How does a small helical protein hold on to a surface where aromatic and aliphatic side chains lie among charged ones? Covering greasy groups releases water, but covering a charge is costly unless something replaces the water it loses. That is the problem posed by this site on a class I/II-fold, pyridoxal phosphate-dependent aminotransferase from Bacteroidota.

Target sequence: MGDRYESHLRKLRQTLRINSLQYRRAIAEYFPAETRISQPQGGFFLWVELDKRISTVELYKMALKQGISIAPGRMFTLQNQFDNCMRLRYGLPWSDQLEHTLKTLGTLAKSLYTL

The starting binder, a 94-residue minibinder: DLEELKKLAEIVEKNSKGDAMIEFDLLAYLVEKLESKVDSKSQKLIDEAYYVIYKFNKYIAKNGFNPENSEEMWKEVKEIRKLVKEIIKEIENQ

Folding the sequences together gives this model.
Amino acid sequence: MGDRYESHLRKLRQTLRINSLQYRRAIAEYFPAETRISQPQGGFFLWVELDKRISTVELYKMALKQGISIAPGRMFTLQNQFDNCMRLRYGLPWSDQLEHTLKTLGTLAKSLYTL
Amino acid sequence: DLEELKKLAEIVEKNSKGDAMIEFDLLAYLVEKLESKVDSKSQKLIDEAYYVIYKFNKYIAKNGFNPENSEEMWKEVKEIRKLVKEIIKEIENQ
């Protein structure tokens, strides 16, 4: 019996539940206070809205220099919108390395207030 | 809206600007949005796409971005791109 996809999907859903809680905690602690989070349908990514002053295209450029890849929100629309939004992928499993990555992202996002 | 999703699918490569991780993330977004539009006959394609997403996310979590590993990332991008096209085609035929 070919249970390949069903078994992996069950494991993935478990990981998403665990990561969602940890991501929300880390973002609340490390990101700018105005940050809002939503979980789109599907649940493999988080949608993150930062303060309007923060460009996620610029955040992407800074984060990439640190070996961190985010997806700026402008990539997900045909409209002129989502300049302060991004998608964050869930990693597997939650780790100190992933938490450090989120802390670094938060620091970079805070630094963009002054630009 | 299926027509907006089809338009995004058509410009995925342009919007990703040669970044395999961004292109994959955009294609994964399309899978998420298309899932609610498939009937039960096409659910297998959605499941296959989520398996590719799982593999890609696991790979990135383990290895990070590395130019020397870009060939492997592009292999997964090509796989999910094909699945997105197939999913859209099946929805249009419903």

Every structure and every change in binding described here comes from computation, and none has been confirmed by measurement. Each variant is made from the running best and compared with it.

## Variant 1: positions 19 and 50

Binder D19, in a loop, hydrogen-bonds to target Y60, and binder Y50, in helix 3, rests against target L9 and F44. Does D19->E/Y50->W weaken or strengthen binding?

It weakens predicted binding. E19 finds no lasting partner, W50 keeps F44 but loses L9, and binder D25 slips off target A71. Either larger side chain may fit poorly; their effects cannot be separated here.

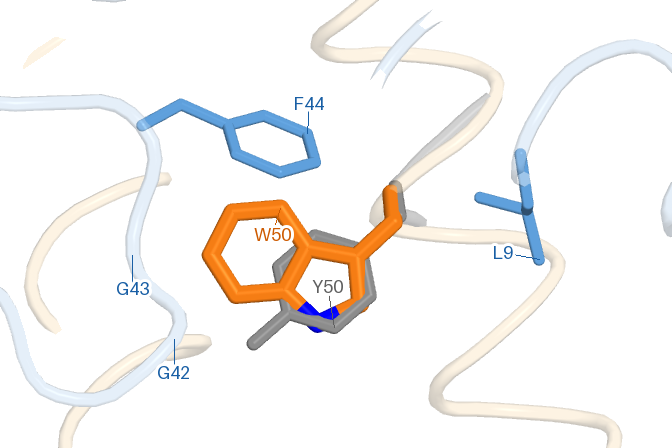
Y50->W near target L9 and F44, with the old side chain in gray, the new one in orange and target residues in blue. The close-ups each come from a single predicted structure, whose polar contacts are dashed; the text follows the consensus of the predictions, so the two can differ.

## Variant 2: positions 25 and 54

Binder D25, in helix 2, touches target F45 and A71 and forms a salt bridge with target R89. Binder Y54, in helix 3, lies against target H8 and L12. Does D25->N/Y54->F affect how the binder binds?

It seems to: predicted binding weakens sharply. The complex cannot be modelled reliably, so the new contacts are unknown. Losing the charge that pairs with R89 is a plausible cause, but the missing tyrosine hydroxyl could also matter.

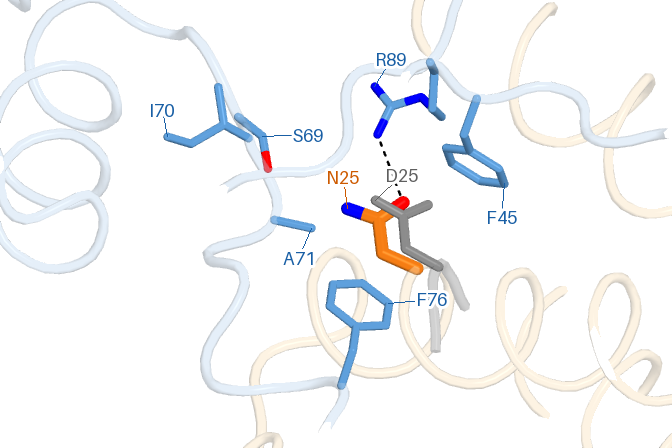
D25->N with target F45, A71 and R89.

## Variant 3: position 47

Binder D47, in helix 3, touches target L9. What's the likely effect of D47->Y?

Likely no real change, and the running best stands. Y47 reaches target Y5, E6 and L9, binder E35 pairs with target R13, and binder K44 meets target Y5. However, binder Y51 loses target H8, so gains and losses may cancel.

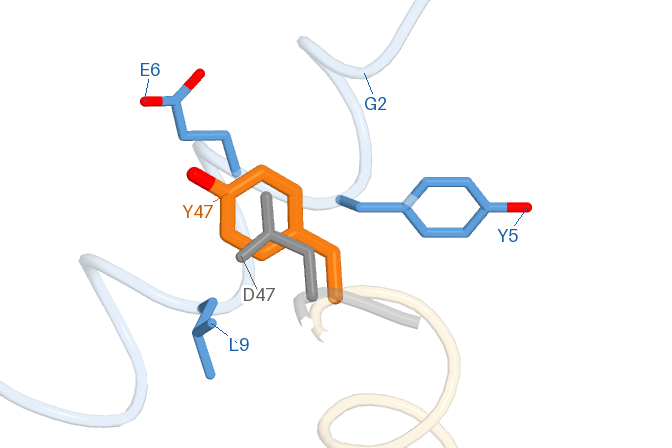
D47->Y beside target Y5, E6 and L9.

## Variant 4: position 60

Binder I60, in helix 3, has no persistent contact with the target. Is binding enhanced by the I60->M variant?

No, it is predicted to be diminished. M60 makes no lasting contact either, so the interface offers no explanation for the loss.

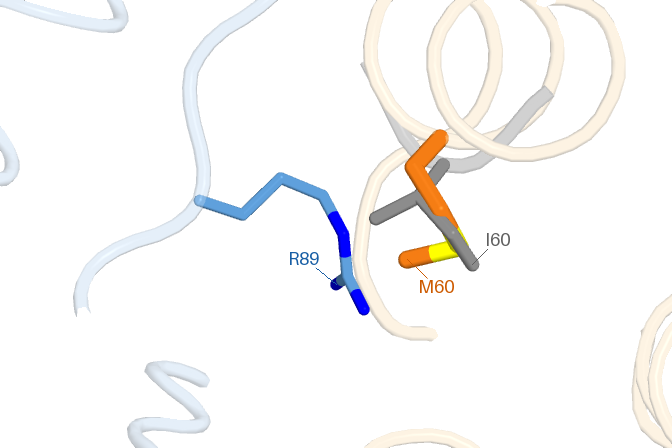
I60->M, shown with target R89.

## Variant 5: position 32

Binder E32, in helix 2, forms a salt bridge with target R87. Could you say whether E32->F improves affinity?

No, computed affinity drops. F32 settles against target Q41 and G42, while binder D25 loses target A71 and binder D47 loses target L9. A ring lying on this loop seems a poor exchange for a charge pair.

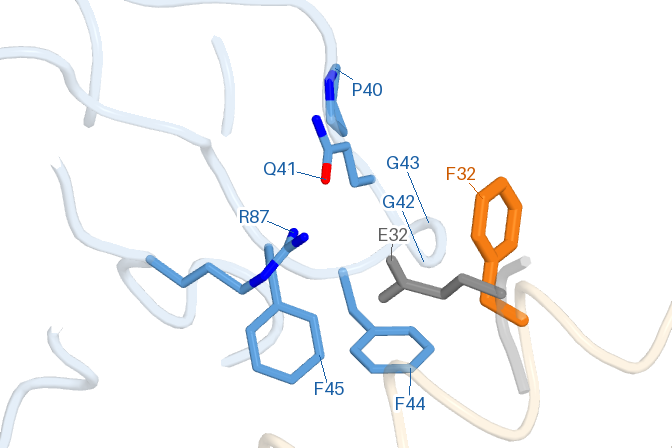
E32->F with target Q41, G42 and R87.

## Variant 6: position 57

Binder N57, in helix 3, sits against target R89. Is binding preserved in the N57->M variant?

No, the model has it reduced. M57 touches target R89, G91 and L92, binder M21 and D25 close in on R89, and binder E32 meets target G43. The added contacts do not account for a loss, though R89 may prefer a polar neighbor here.

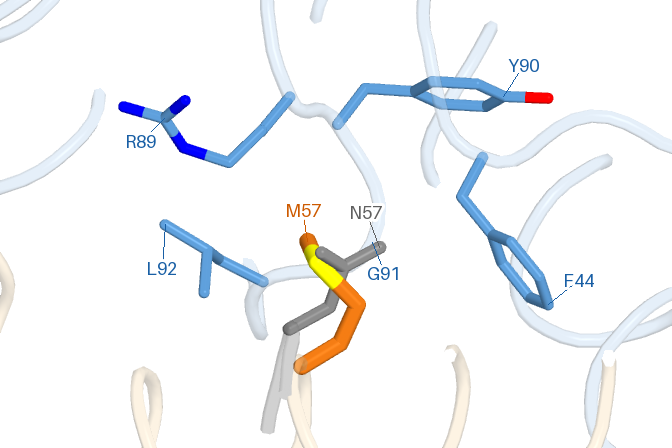
N57->M near target R89, G91 and L92.

## Variant 7: position 50

Binder Y50 spans target L9 and F44. Does Y50->D weaken or strengthen binding?

It is predicted to weaken it. D50 keeps F44 but loses L9, as tryptophan did, and puts a charge beside nonpolar groups. Tyrosine probably has the right shape to cover both residues.

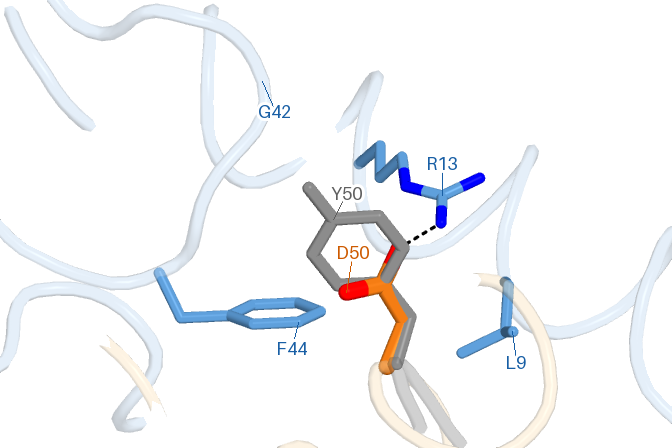
Y50->D with target L9 and F44.

## Variant 8: position 21

Binder M21, in helix 2, leans on target S69. Does M21->W affect binding?

It seems to: modelled binding weakens. W21 keeps S69, hydrogen-bonds to it and adds a backbone hydrogen bond with target R89, while binder P67 reaches target L64. These gains leave the result unexplained, although the bulky ring may be awkward to accommodate.

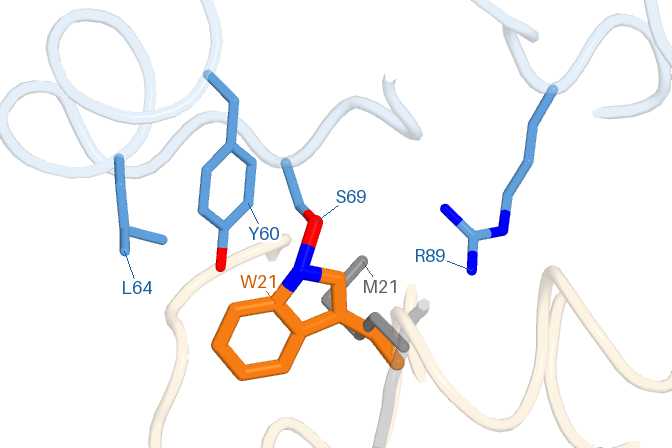
M21->W with target L64, S69 and R89.

## Variant 9: position 11

Binder I11, in helix 1, contacts target L78. What's the likely effect of I11->V?

Likely no real change, so I11 stays. The shorter valine only grazes L78, which suggests that this contact contributes little.

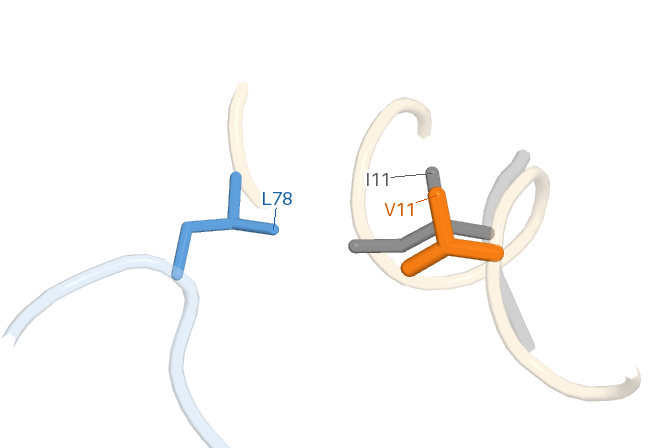
I11->V next to target L78.

## Variant 10: position 26

Binder L26, in helix 2, nestles against target M75 and F76. Is binding enhanced by the L26->V variant?

Yes, it is predicted to be enhanced, and this becomes the running best. V26 keeps both partners, binder D19 gains a hydrogen bond to target S69, and binder D47 eases off target L9. A smaller hydrophobic side chain may let the helix seat more comfortably.

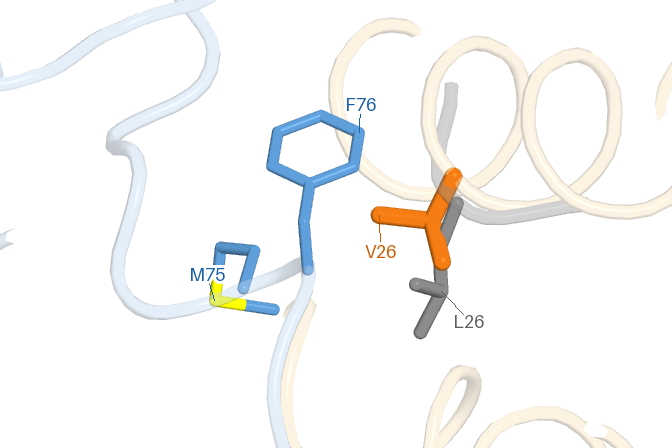
L26->V against target M75 and F76.

## Variant 11: position 15

Binder N15, in helix 1, only brushes target M75. Could you say whether N15->R improves affinity?

Yes, predicted affinity improves, and R15 joins V26 in the running best. The arginine lies along M75 and hydrogen-bonds to the backbone of target R74 and T77. Its length probably brings its hydrogen-bond donors within reach of carbonyls that asparagine misses.

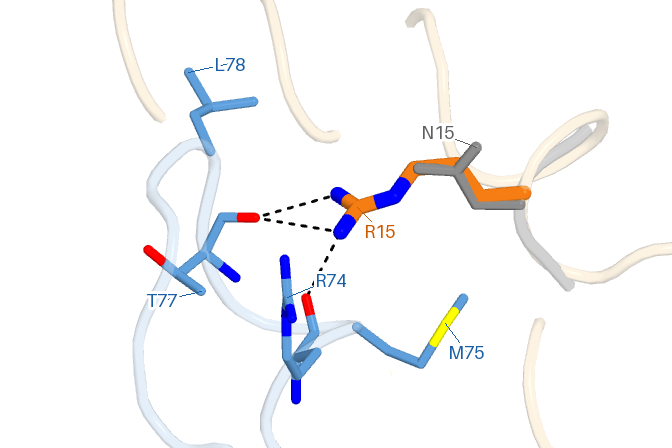
N15->R with target R74, M75 and T77.

## Variant 12: positions 25 and 35

In helix 2, binder D25 touches target F45 and pairs with target R89, while binder E35 skims target R13. Is binding preserved in the D25->L/E35->A variant?

No, predicted binding is greatly reduced. L25 contacts target F45, A71 and R89 but cannot form a salt bridge, and A35 has no stable partner. Binder Y50 also loses target L9, and binder F56 and N57 let go of R89. Both variants that remove the charge at 25 fare very badly, which points to the salt bridge, although neither isolates it.

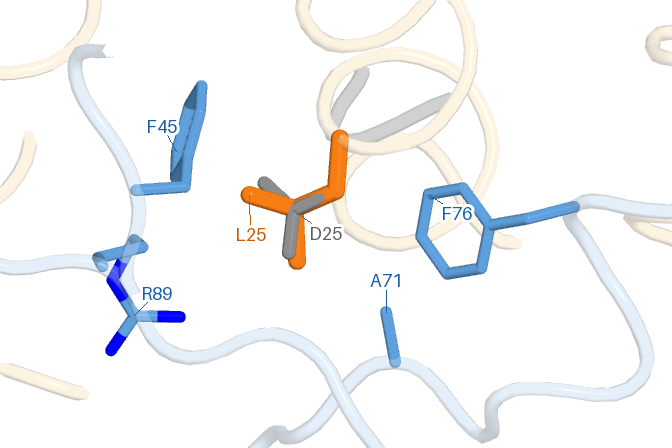
D25->L with target F45, A71 and R89.

## Variant 13: positions 15 and 65

Binder R15 touches target M75 and bonds to the backbone of target R74 and T77. In the running best, binder F65, in a loop, lies against target I68, L98 and T101. Does R15->H/F65->H weaken or strengthen binding?

It weakens it in the prediction. H15 keeps M75 without the hydrogen bonds, and H65 keeps only T101. Binder E32 also loses target G43, and binder F56 loses target R89. Shorter reach at 15, a more polar ring at 65, or both could be responsible.

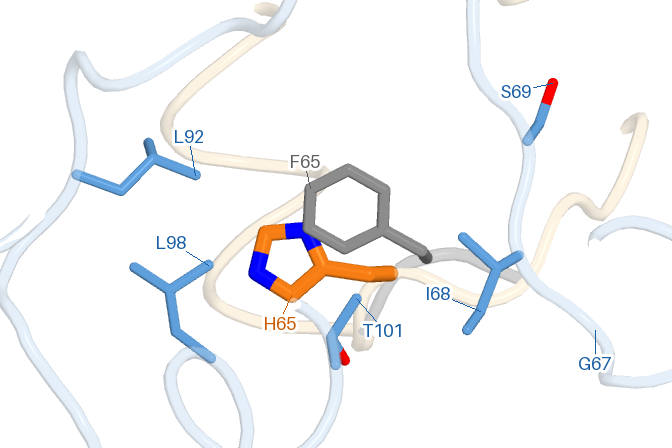
F65->H near target I68, L98 and T101.

## Variant 14: position 47

Binder D47 now makes only glancing contact with target Y5 and L9. Does D47->Y affect binding in this setting?

It doesn't appear to in the model, and D47 is kept. Y47 sits more firmly on both residues, yet again brings no predicted benefit. This position seems tolerant, perhaps because it is peripheral.

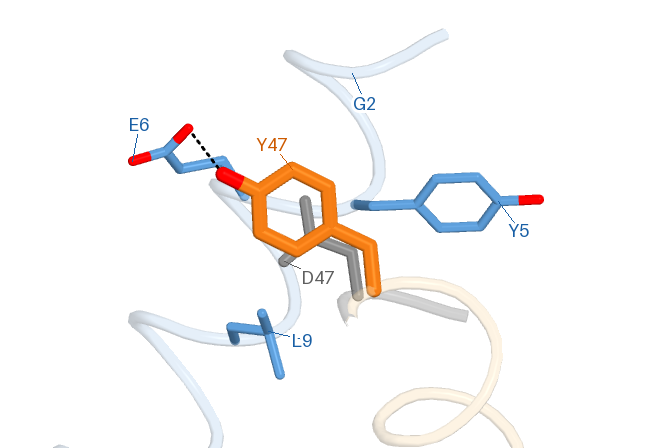
D47->Y alongside target Y5 and L9.

## Variant 15: positions 32 and 53

Binder E32 touches target G43 and pairs with target R87, and binder I53, in helix 3, meets target F44. What's the likely effect of E32->Y/I53->F?

Likely a loss in binding. Y32 covers target Q41, G42 and G43 and hydrogen-bonds to the Q41 backbone, and F53 reaches target F44 and F45. But the salt bridge is gone, binder Y54 loses target L12, and binder F56 loses target R89. The result echoes E32->F, though crowding by F53 may contribute.

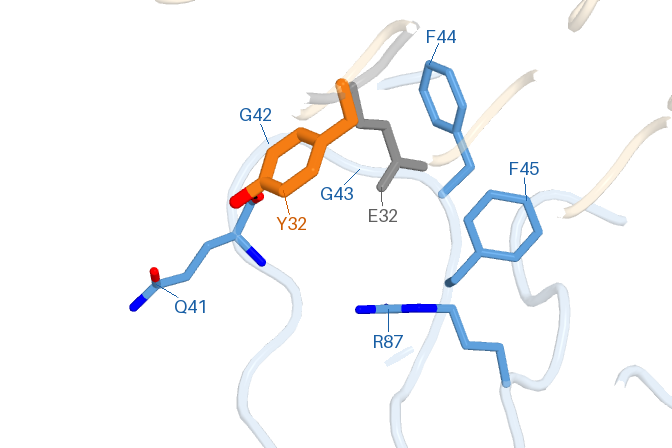
E32->Y with target Q41, G42, G43 and R87.

## Variant 16: positions 21 and 22

In helix 2, binder M21 contacts target S69, and binder I22 rests on target Y60 and M75. Is binding enhanced by the M21->A/I22->L variant?

Yes, predicted binding is enhanced, and both mutations are kept. A21 makes a backbone hydrogen bond with target R89, and L22 adds target A71 to Y60 and M75. Binder L8 gains target T77 and L78, while binder F56 and N57 lose their contacts with R89. W21 made a backbone bond to R89 too and fared worse, so less bulk at 21 or a better fit at 22 is the likelier reason; neither is tested alone.

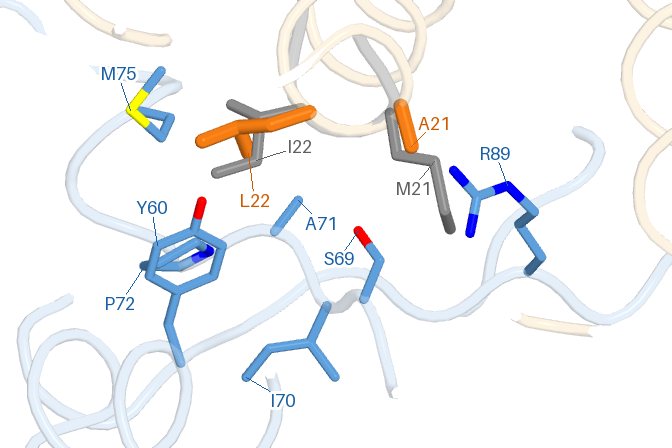
M21->A/I22->L with target Y60, S69, A71, M75 and R89.

## What this target wants

The best design overall carries N15->R/M21->A/I22->L/L26->V. It is predicted to bind far better than the starting binder, with a confidently modelled interface.

Its sequence: DLEELKKLAEIVEKRSKGDAALEFDVLAYLVEKLESKVDSKSQKLIDEAYYVIYKFNKYIAKNGFNPENSEEMWKEVKEIRKLVKEIIKEIENQ

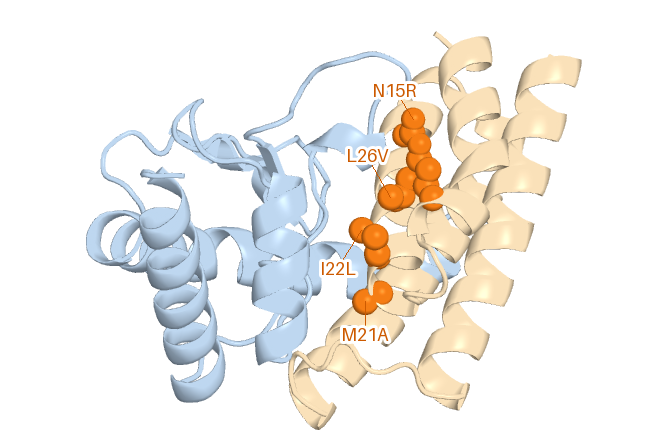
The whole final complex, with the target in pale blue, the binder in pale orange and the side chains that differ from the start as orange spheres.

The predictions favor a helix 2 that combines acidic side chains with modest hydrophobic ones. Binder D25 and E32 pair with target R89 and R87, and every variant that removes either charge does worse. Binder L22 and V26 cover the patch around target M75 and F76, and alanine at 21, tested only alongside L22, appears more suitable than tryptophan.

Around this core, they favor a long hydrogen-bond donor, arginine, at binder position 15, facing the backbone of target R74 to T77. Tyrosine is preferred at binder position 50, spanning target L9 and F44. Binder D19, bonded to target Y60, and binder F65, finally lying on target L92, Q97 and L98, also look worth keeping, although each is changed only in combination. Binder positions 11 and 47 tolerate the replacements tried.

The predictions argue against trading salt bridges for rings or greasy chains, and against methionine at binder positions 57 and 60. Adding bulk simply to touch more of this target is no guarantee of better predicted binding.